# Side-chain substitutions in a minibinder against a RAMA domain-containing protein

Target sequence: MRRNTREFDTELRANGEIITLDGVSYQGRTVLEDGPDQFAPLERWAKGVAETLGEPVTWRALEKGDLAARGTVQPGPGAQNLRAL

Starting binder sequence: MKLKKLTPLQKKLLRNHIDFISDLIESKRERLKRENDEKTKKELKELREFQKKLKKFLEKGTIPVGFQIYPSFFKVP

This is the structural model for those sequences.
Amino acid sequence: MRRNTREFDTELRANGEIITLDGVSYQGRTVLEDGPDQFAPLERWAKGVAETLGEPVTWRALEKGDLAARGTVQPGPGAQNLRAL
Amino acid sequence: MKLKKLTPLQKKLLRNHIDFISDLIESKRERLKRENDEKTKKELKELREFQKKLKKFLEKGTIPVGFQIYPSFFKVP
Repeated sequence: MRRNTREFDTELRANGEIITLDGVSYQGRTVLEDGPDQFAPLERWAKGVAETLGEPVTWRALEKGDLAARGTVQPGPGAQNLRAL
Repeated sequence: MKLKKLTPLQKKLLRNHIDFISDLIESKRERLKRENDEKTKKELKELREFQKKLKKFLEKGTIPVGFQIYPSFFKVP
């Protein structure tokens, strides 16, 4: 069965703001295939970033300015807060 | 060209990004098994080339000053 792909404006946020490190913002455009796990790559990326920063991270996918999907991931037990270093 | 040494934070974030690209690459490889289309082939090639560059930076522990190592291929023109 053929599945469509769609382009999303994607972003990662912490504390209500797009994450910015060294002047680079965590936002961009991602092409994802339709399906039940369409946003799993974003969620896994956000989880890794949350564990790296030691902070909750919200991922968002927008299609033409409209919010298509979002989720918030928590750092796991033992996560480091490397921003404080 | 000047090189910047990656901090521990930057190395971990670069690894996170490399892993994200790996997920996208795997998704496009699976799609090509079902549907052989030129757009997906081009996207896969671009992702592989960019990921290879990031892996070299991580291995060396340095990156060119001004290179965007965080979601630069996500920028909207």

The target is a RAMA domain-containing protein from Nocardiopsaceae, possibly a single domain of it. The site combines a helical face running from Pro41 to Leu53, a strand from Gly28 to Val31, and loop residues including Leu21, Asp22, Val24, Tyr26, Glu33 and Leu82. The 77-residue binder lays its first helix across this surface, while its C-terminal loop reaches the target's Val24, Tyr26 and strand.

All structures and changes in binding described here come from computation, not experiment. Each mutant is built on, and compared with, the best design so far, called the reference.

## Asn16 to Ala and Lys28 to Arg

Replacing Asn16 with Ala and Lys28 with Arg sends computed binding sharply down, so the starting design remains the reference. Asn16, in the binder's first helix, rests on the target's Gly48 and Val49 and hydrogen-bonds to its Thr52. Alanine keeps only the Gly48 contact. Further along the helix, Arg28 hydrogen-bonds to the backbone of target Val31, which the lysine only grazed. The lost bond to Thr52 is a plausible cause, although the two substitutions cannot be separated.

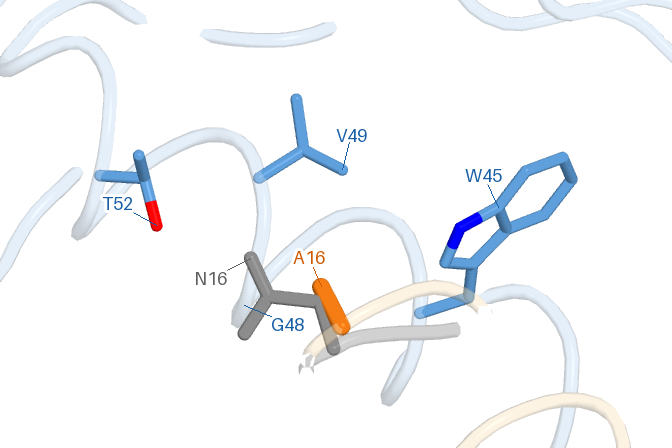
Asn16 to Ala beside target Trp45, Gly48, Val49 and Thr52, with the old side chain gray, the new one orange and target residues blue. Here and below, any dashes link polar atoms that lie close in one sampled model; only those that persist from model to model count as bonds in the text.

## Phe74 to Gly

With Phe74 changed to Gly, computed binding goes up, and this mutant becomes the reference. The phenylalanine, in the binder's C-terminal loop, lay against target Arg29 and Thr30, whereas glycine makes no lasting contact. Nearby, binder Tyr70 leaves target Val24 and gains Gln27. Removing the ring may let the loop settle more comfortably, but the contacts alone do not explain the gain.

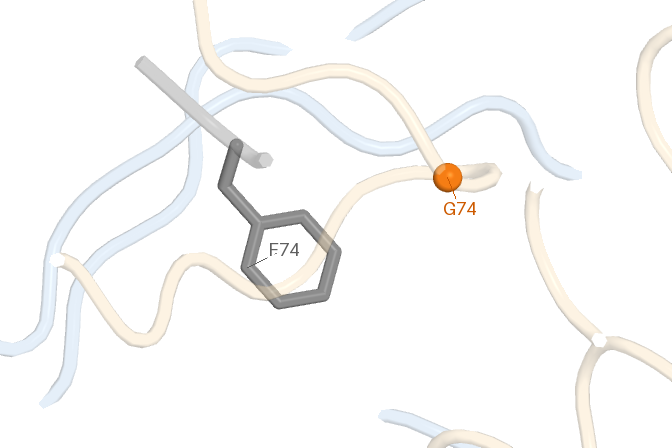
Phe74 to Gly, with the old binder laid onto the new pose and no target residue close enough to draw.

## Glu43 to Asp and Gln68 to Leu

Computed binding goes down when Glu43 becomes Asp and Gln68 becomes Leu, and neither is kept. The shorter acid, in the binder's second helix, loses a marginal contact with target Val31. In the loop, Leu68 sits more fully on target Val24 than glutamine did, but binder Tyr70 loses target Gln27 and Gly28. The new hydrophobic contact may come at the expense of its neighbor's, though either substitution could be responsible.

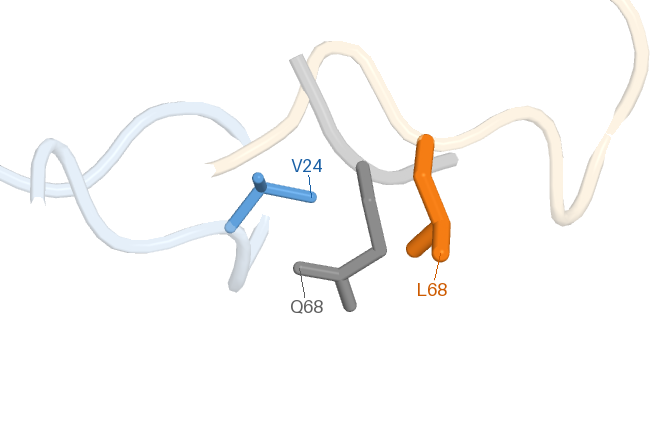
Gln68 to Leu beside target Val24.

## Gln10 to Trp

Changing Gln10 to Trp leaves computed binding about level, and the reference stands. Near the start of the first helix, the glutamine touches target Leu21. Tryptophan keeps that contact, reaches Val24 and hydrogen-bonds to Asp22. Meanwhile, binder Lys4 loses its packing on target Asp22, and binder Asn16 on target Val49, which may cancel the benefit.

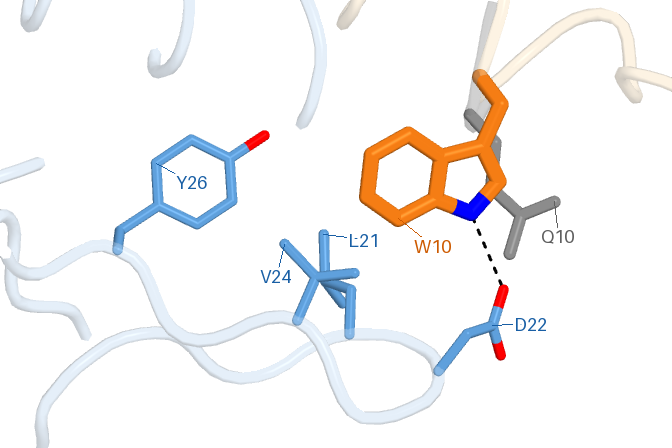
Gln10 to Trp among target Leu21, Asp22, Val24 and Tyr26.

## Pro77 to Ala

The substitution of Pro77 by Ala has little effect on computed binding and is not carried forward. This is the binder's terminal residue, and neither side chain engages the target consistently.

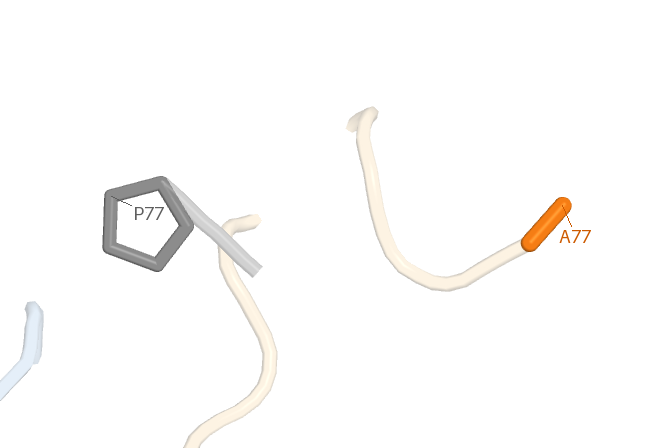
Pro77 to Ala, with the old binder laid onto the new pose and no target residue within drawing range.

## Asn16 to Gln

Computed binding holds steady when Asn16 is lengthened to Gln, so the reference retains asparagine. Glutamine preserves the hydrogen bond to target Thr52 and the contact with Gly48, and also hydrogen-bonds to the backbone of Gly48 and Val49. These additions bring no evident advantage, but the result fits the idea that a polar partner for Thr52 matters here.

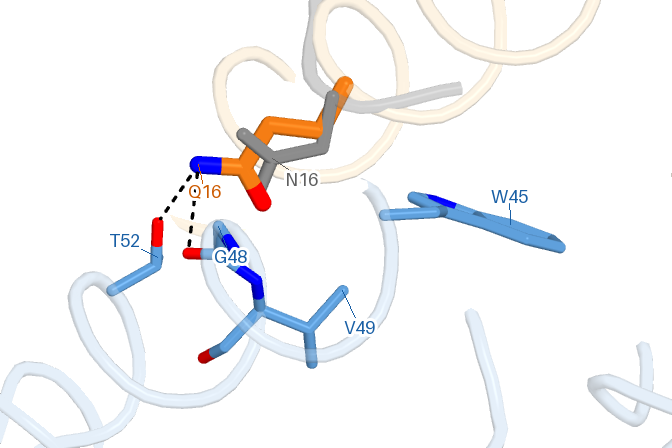
Asn16 to Gln beside target Trp45, Gly48, Val49 and Thr52.

## Phe20 to Trp and Glu43 to Lys

Together, Phe20 to Trp and Glu43 to Lys bring computed binding far down, and both are discarded. Phe20, midway along the first helix, nestles against target Pro41, Leu42 and Trp45. Tryptophan retains these and adds Thr30, while Lys43 loses the glutamate's faint contact with target Val31. The contacts offer little explanation. The larger ring may fit poorly, or the charge reversal may be unfavorable.

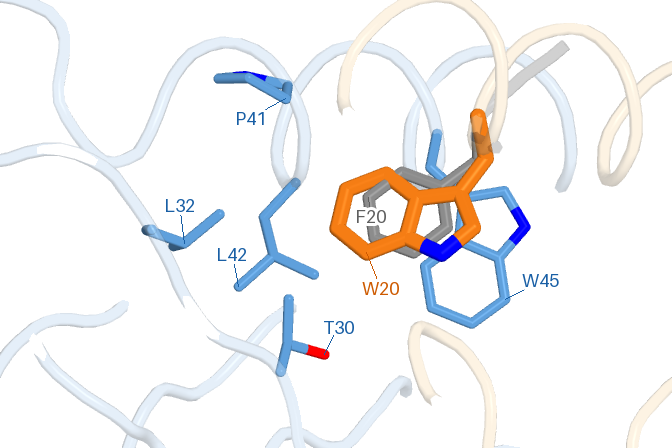
Phe20 to Trp among target Thr30, Leu32, Pro41, Leu42 and Trp45.

## Leu9 to Tyr and Arg31 to His

A mutant carrying Leu9 to Tyr and Arg31 to His shows a drop in computed binding and is set aside. The substitutions lie at opposite ends of the first helix. Position 9 exchanges target Leu82 for Thr52 and Leu53, and position 31 exchanges target Thr5 for packing and a hydrogen bond with Glu33. Binder Tyr70 again loses target Gln27 and Gly28. The new contacts apparently do not repay the old, but neither substitution can be singled out.

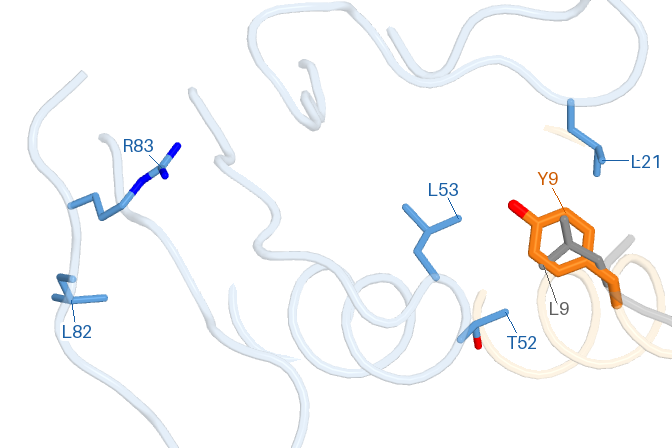
Leu9 to Tyr near target Leu21, Thr52, Leu53, Leu82 and Arg83.

## Asn16 to Asp and Lys39 to Arg

Computed binding goes up with Asn16 changed to Asp and Lys39 to Arg, and both join Gly74 in the new reference. Aspartate gives up target Val49 but keeps Gly48 and the hydrogen bond to Thr52, whose hydroxyl is a good donor for a carboxylate. In the second helix, Lys39 had no lasting contact, and Arg39 approaches the like-charged target Arg6, which is not an obvious benefit.

Elsewhere, binder Phe20 gains target Thr30 and binder Ser27 gains target Glu33, while binder Arg34 loses its salt bridge to Glu33. A stronger bond to Thr52 or a subtle reseating of the helix could explain the rise, but the credit belongs to the pair.

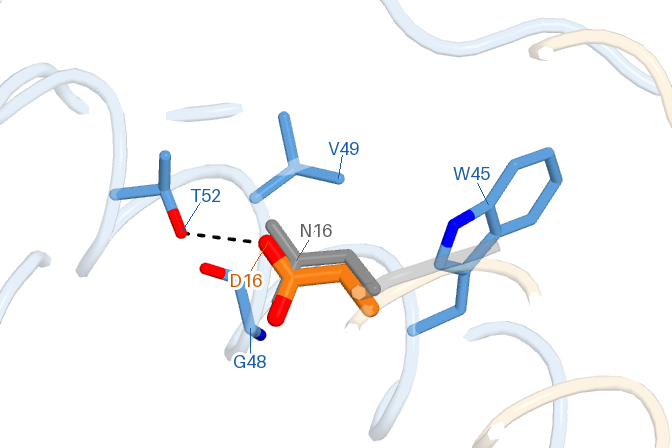
Asn16 to Asp beside target Trp45, Gly48, Val49 and Thr52.

## Gln68 to Gly

Reducing Gln68 to Gly makes no appreciable difference to computed binding, and the reference is unchanged. Both residues merely brush target Val24, suggesting that this loop side chain contributes little.

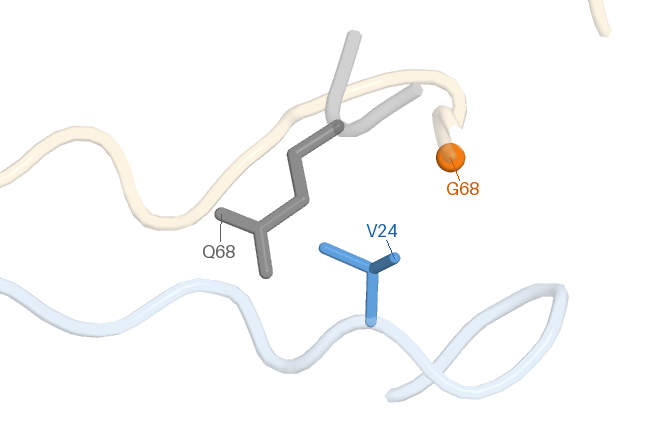
Gln68 to Gly near target Val24, with the old binder laid onto the new pose.

## Asp37 to Thr

With Thr in place of Asp37, computed binding stays much the same, and the substitution is dropped. The position lies in the loop between the binder's helices and has no regular target partner in either form. Binder Arg34 gains a salt bridge to target Asp34, without apparent benefit.

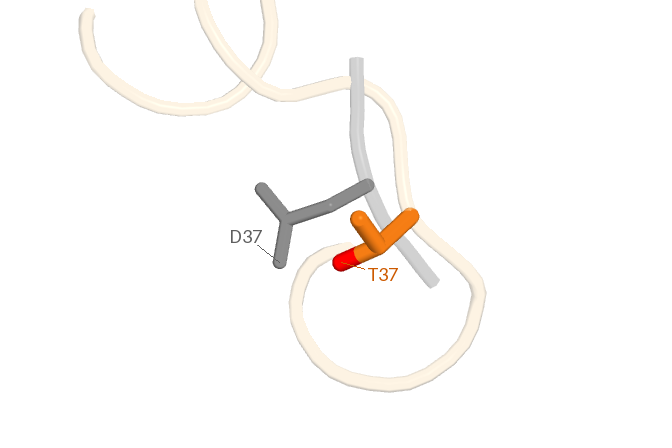
Asp37 to Thr, with no target residue close enough to draw.

## Phe20 to Val

Changing Phe20 to Val drives computed binding steeply down, and the phenylalanine stays. In the reference, its ring spans target Thr30, Pro41 and Trp45. The mutant cannot be placed reliably on the target, so its contacts are unknown. Valine is probably too short to fill this space, and its branching near the backbone also suits a helix less well.

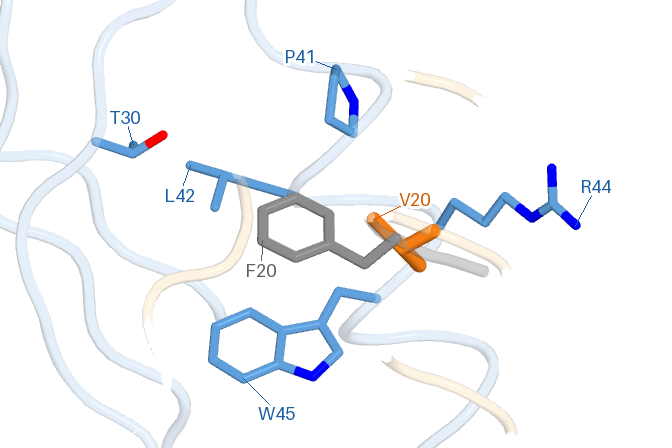
Phe20 to Val, shown with target Thr30, Pro41, Leu42, Arg44 and Trp45.

## Phe67 to Tyr

Computed binding scarcely moves when Phe67 becomes Tyr, and the reference stands. The phenylalanine, in the C-terminal loop, only skims target Val24, and tyrosine has no persistent contact. The added hydroxyl seems to find no partner on the target.

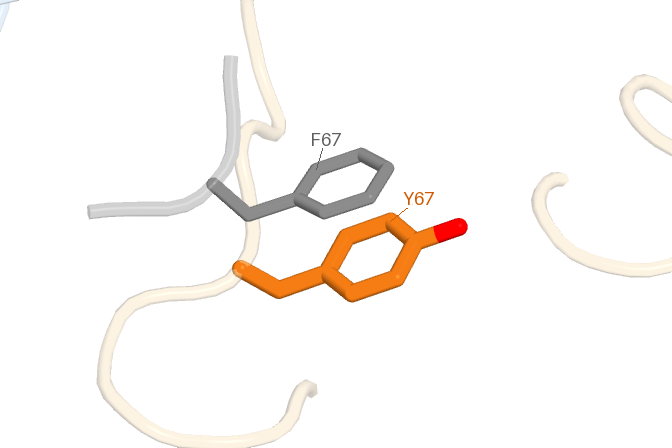
Phe67 to Tyr, with no target residue within drawing range.

## Lys55 to Gln and Phe67 to Tyr

Combining Lys55 to Gln with Phe67 to Tyr also leaves computed binding level, and neither is adopted. Position 55, in the second helix, does not engage the target with or without its charge, and Tyr67 again loses the slight contact with target Val24. Since the tyrosine alone is neutral, Gln55 appears neutral too.

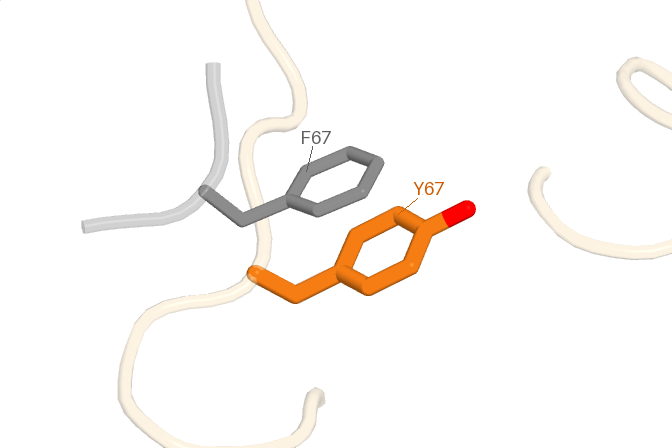
Phe67 to Tyr in the double mutant, with no target residue close enough to draw.

## Phe20 to Leu and Glu43 to Gln

When Phe20 becomes Leu and Glu43 becomes Gln, computed binding goes down markedly, and the reference is retained. Leucine reaches target Pro41 and Trp45 but not Thr30. In this reference, Glu43 forms a salt bridge with target Arg6 and rests on Val31, although it lies near the like-charged Glu33. Glutamine loses the bridge and only grazes Val31.

The binder also shifts, its Asp23 leaving target Pro41 and its Ser27 leaving target Glu33. Both substitutions may contribute, though the valine mutant shows that shrinking position 20 can be enough for a large predicted loss.

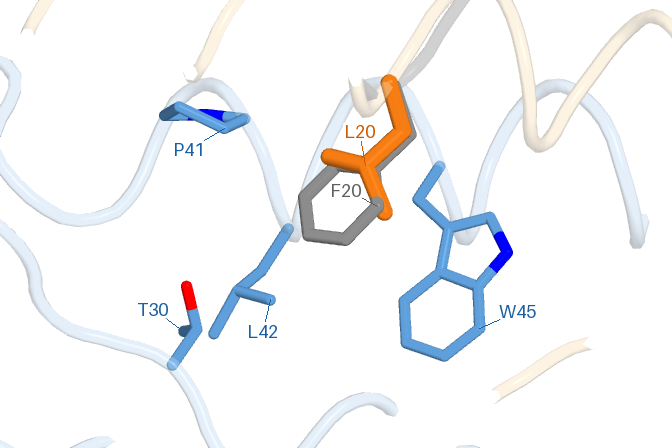
Phe20 to Leu among target Thr30, Pro41, Leu42 and Trp45.

## Leu13 to Lys

Replacing Leu13 with Lys takes computed binding far below the reference, and the mutant is discarded. The leucine projects from the first helix into a largely hydrophobic patch formed by target Leu21, Val49, Thr52 and Leu53. No reliable binding arrangement emerges with lysine, probably because burying a charge among these side chains is costly.

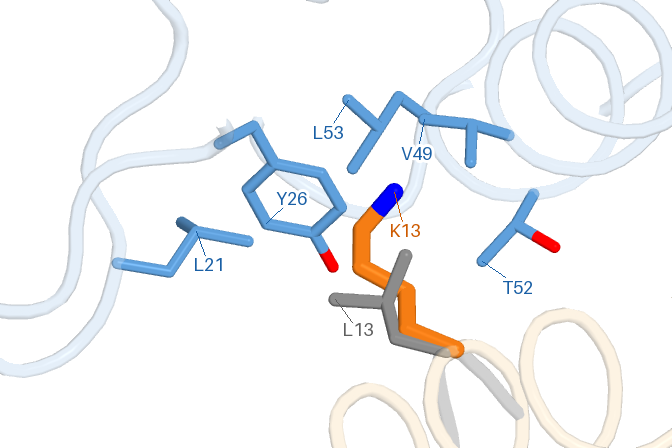
Leu13 to Lys, laid onto the earlier design's pose, with target Leu21, Tyr26, Val49, Thr52 and Leu53.

## The resulting design and what the target favors

The best design carries Asn16 to Asp, Lys39 to Arg and Phe74 to Gly. Its computed binding is above that of the starting binder, and its interface is predicted with confidence.

Final binder sequence: MKLKKLTPLQKKLLRDHIDFISDLIESKRERLKRENDERTKKELKELREFQKKLKKFLEKGTIPVGFQIYPSFGKVP

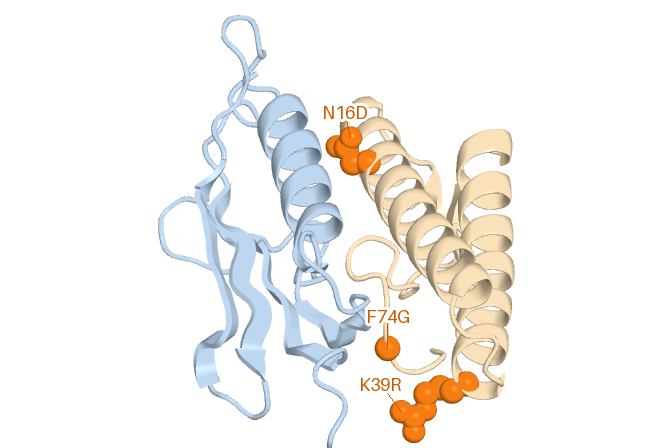
The final complex, with the target pale blue, the binder pale orange and side chains that differ from the start as orange spheres.

The predictions favor an interface carried by one face of the binder's first helix. Position 13 calls for a hydrophobic residue such as leucine against target Leu21, Val49 and Leu53. Position 20 is best served by phenylalanine against target Thr30, Pro41 and Trp45, although tryptophan and leucine were tried only alongside changes at position 43. Between them, position 16 appears to need a hydrogen-bonding partner for target Thr52. Asparagine and glutamine perform alike, and aspartate features in the best design.

Charged contacts border this core, with binder Asp23 pairing with target Arg44, binder Lys28 and Arg31 with target Glu33, and binder Glu43 with target Arg6. Glutamate is the prudent choice at position 43, since every mutant altering it loses computed binding, though always with a second substitution present. In the C-terminal loop, glycine is preferred to phenylalanine at position 74, while the single substitutions at binder positions 10, 37, 67, 68 and 77 make little difference.

The predictions argue most clearly against a lysine at position 13 and a small side chain at position 20, and more tentatively against a nonpolar residue at position 16. They also give little reason to add bulk merely to touch more of the target.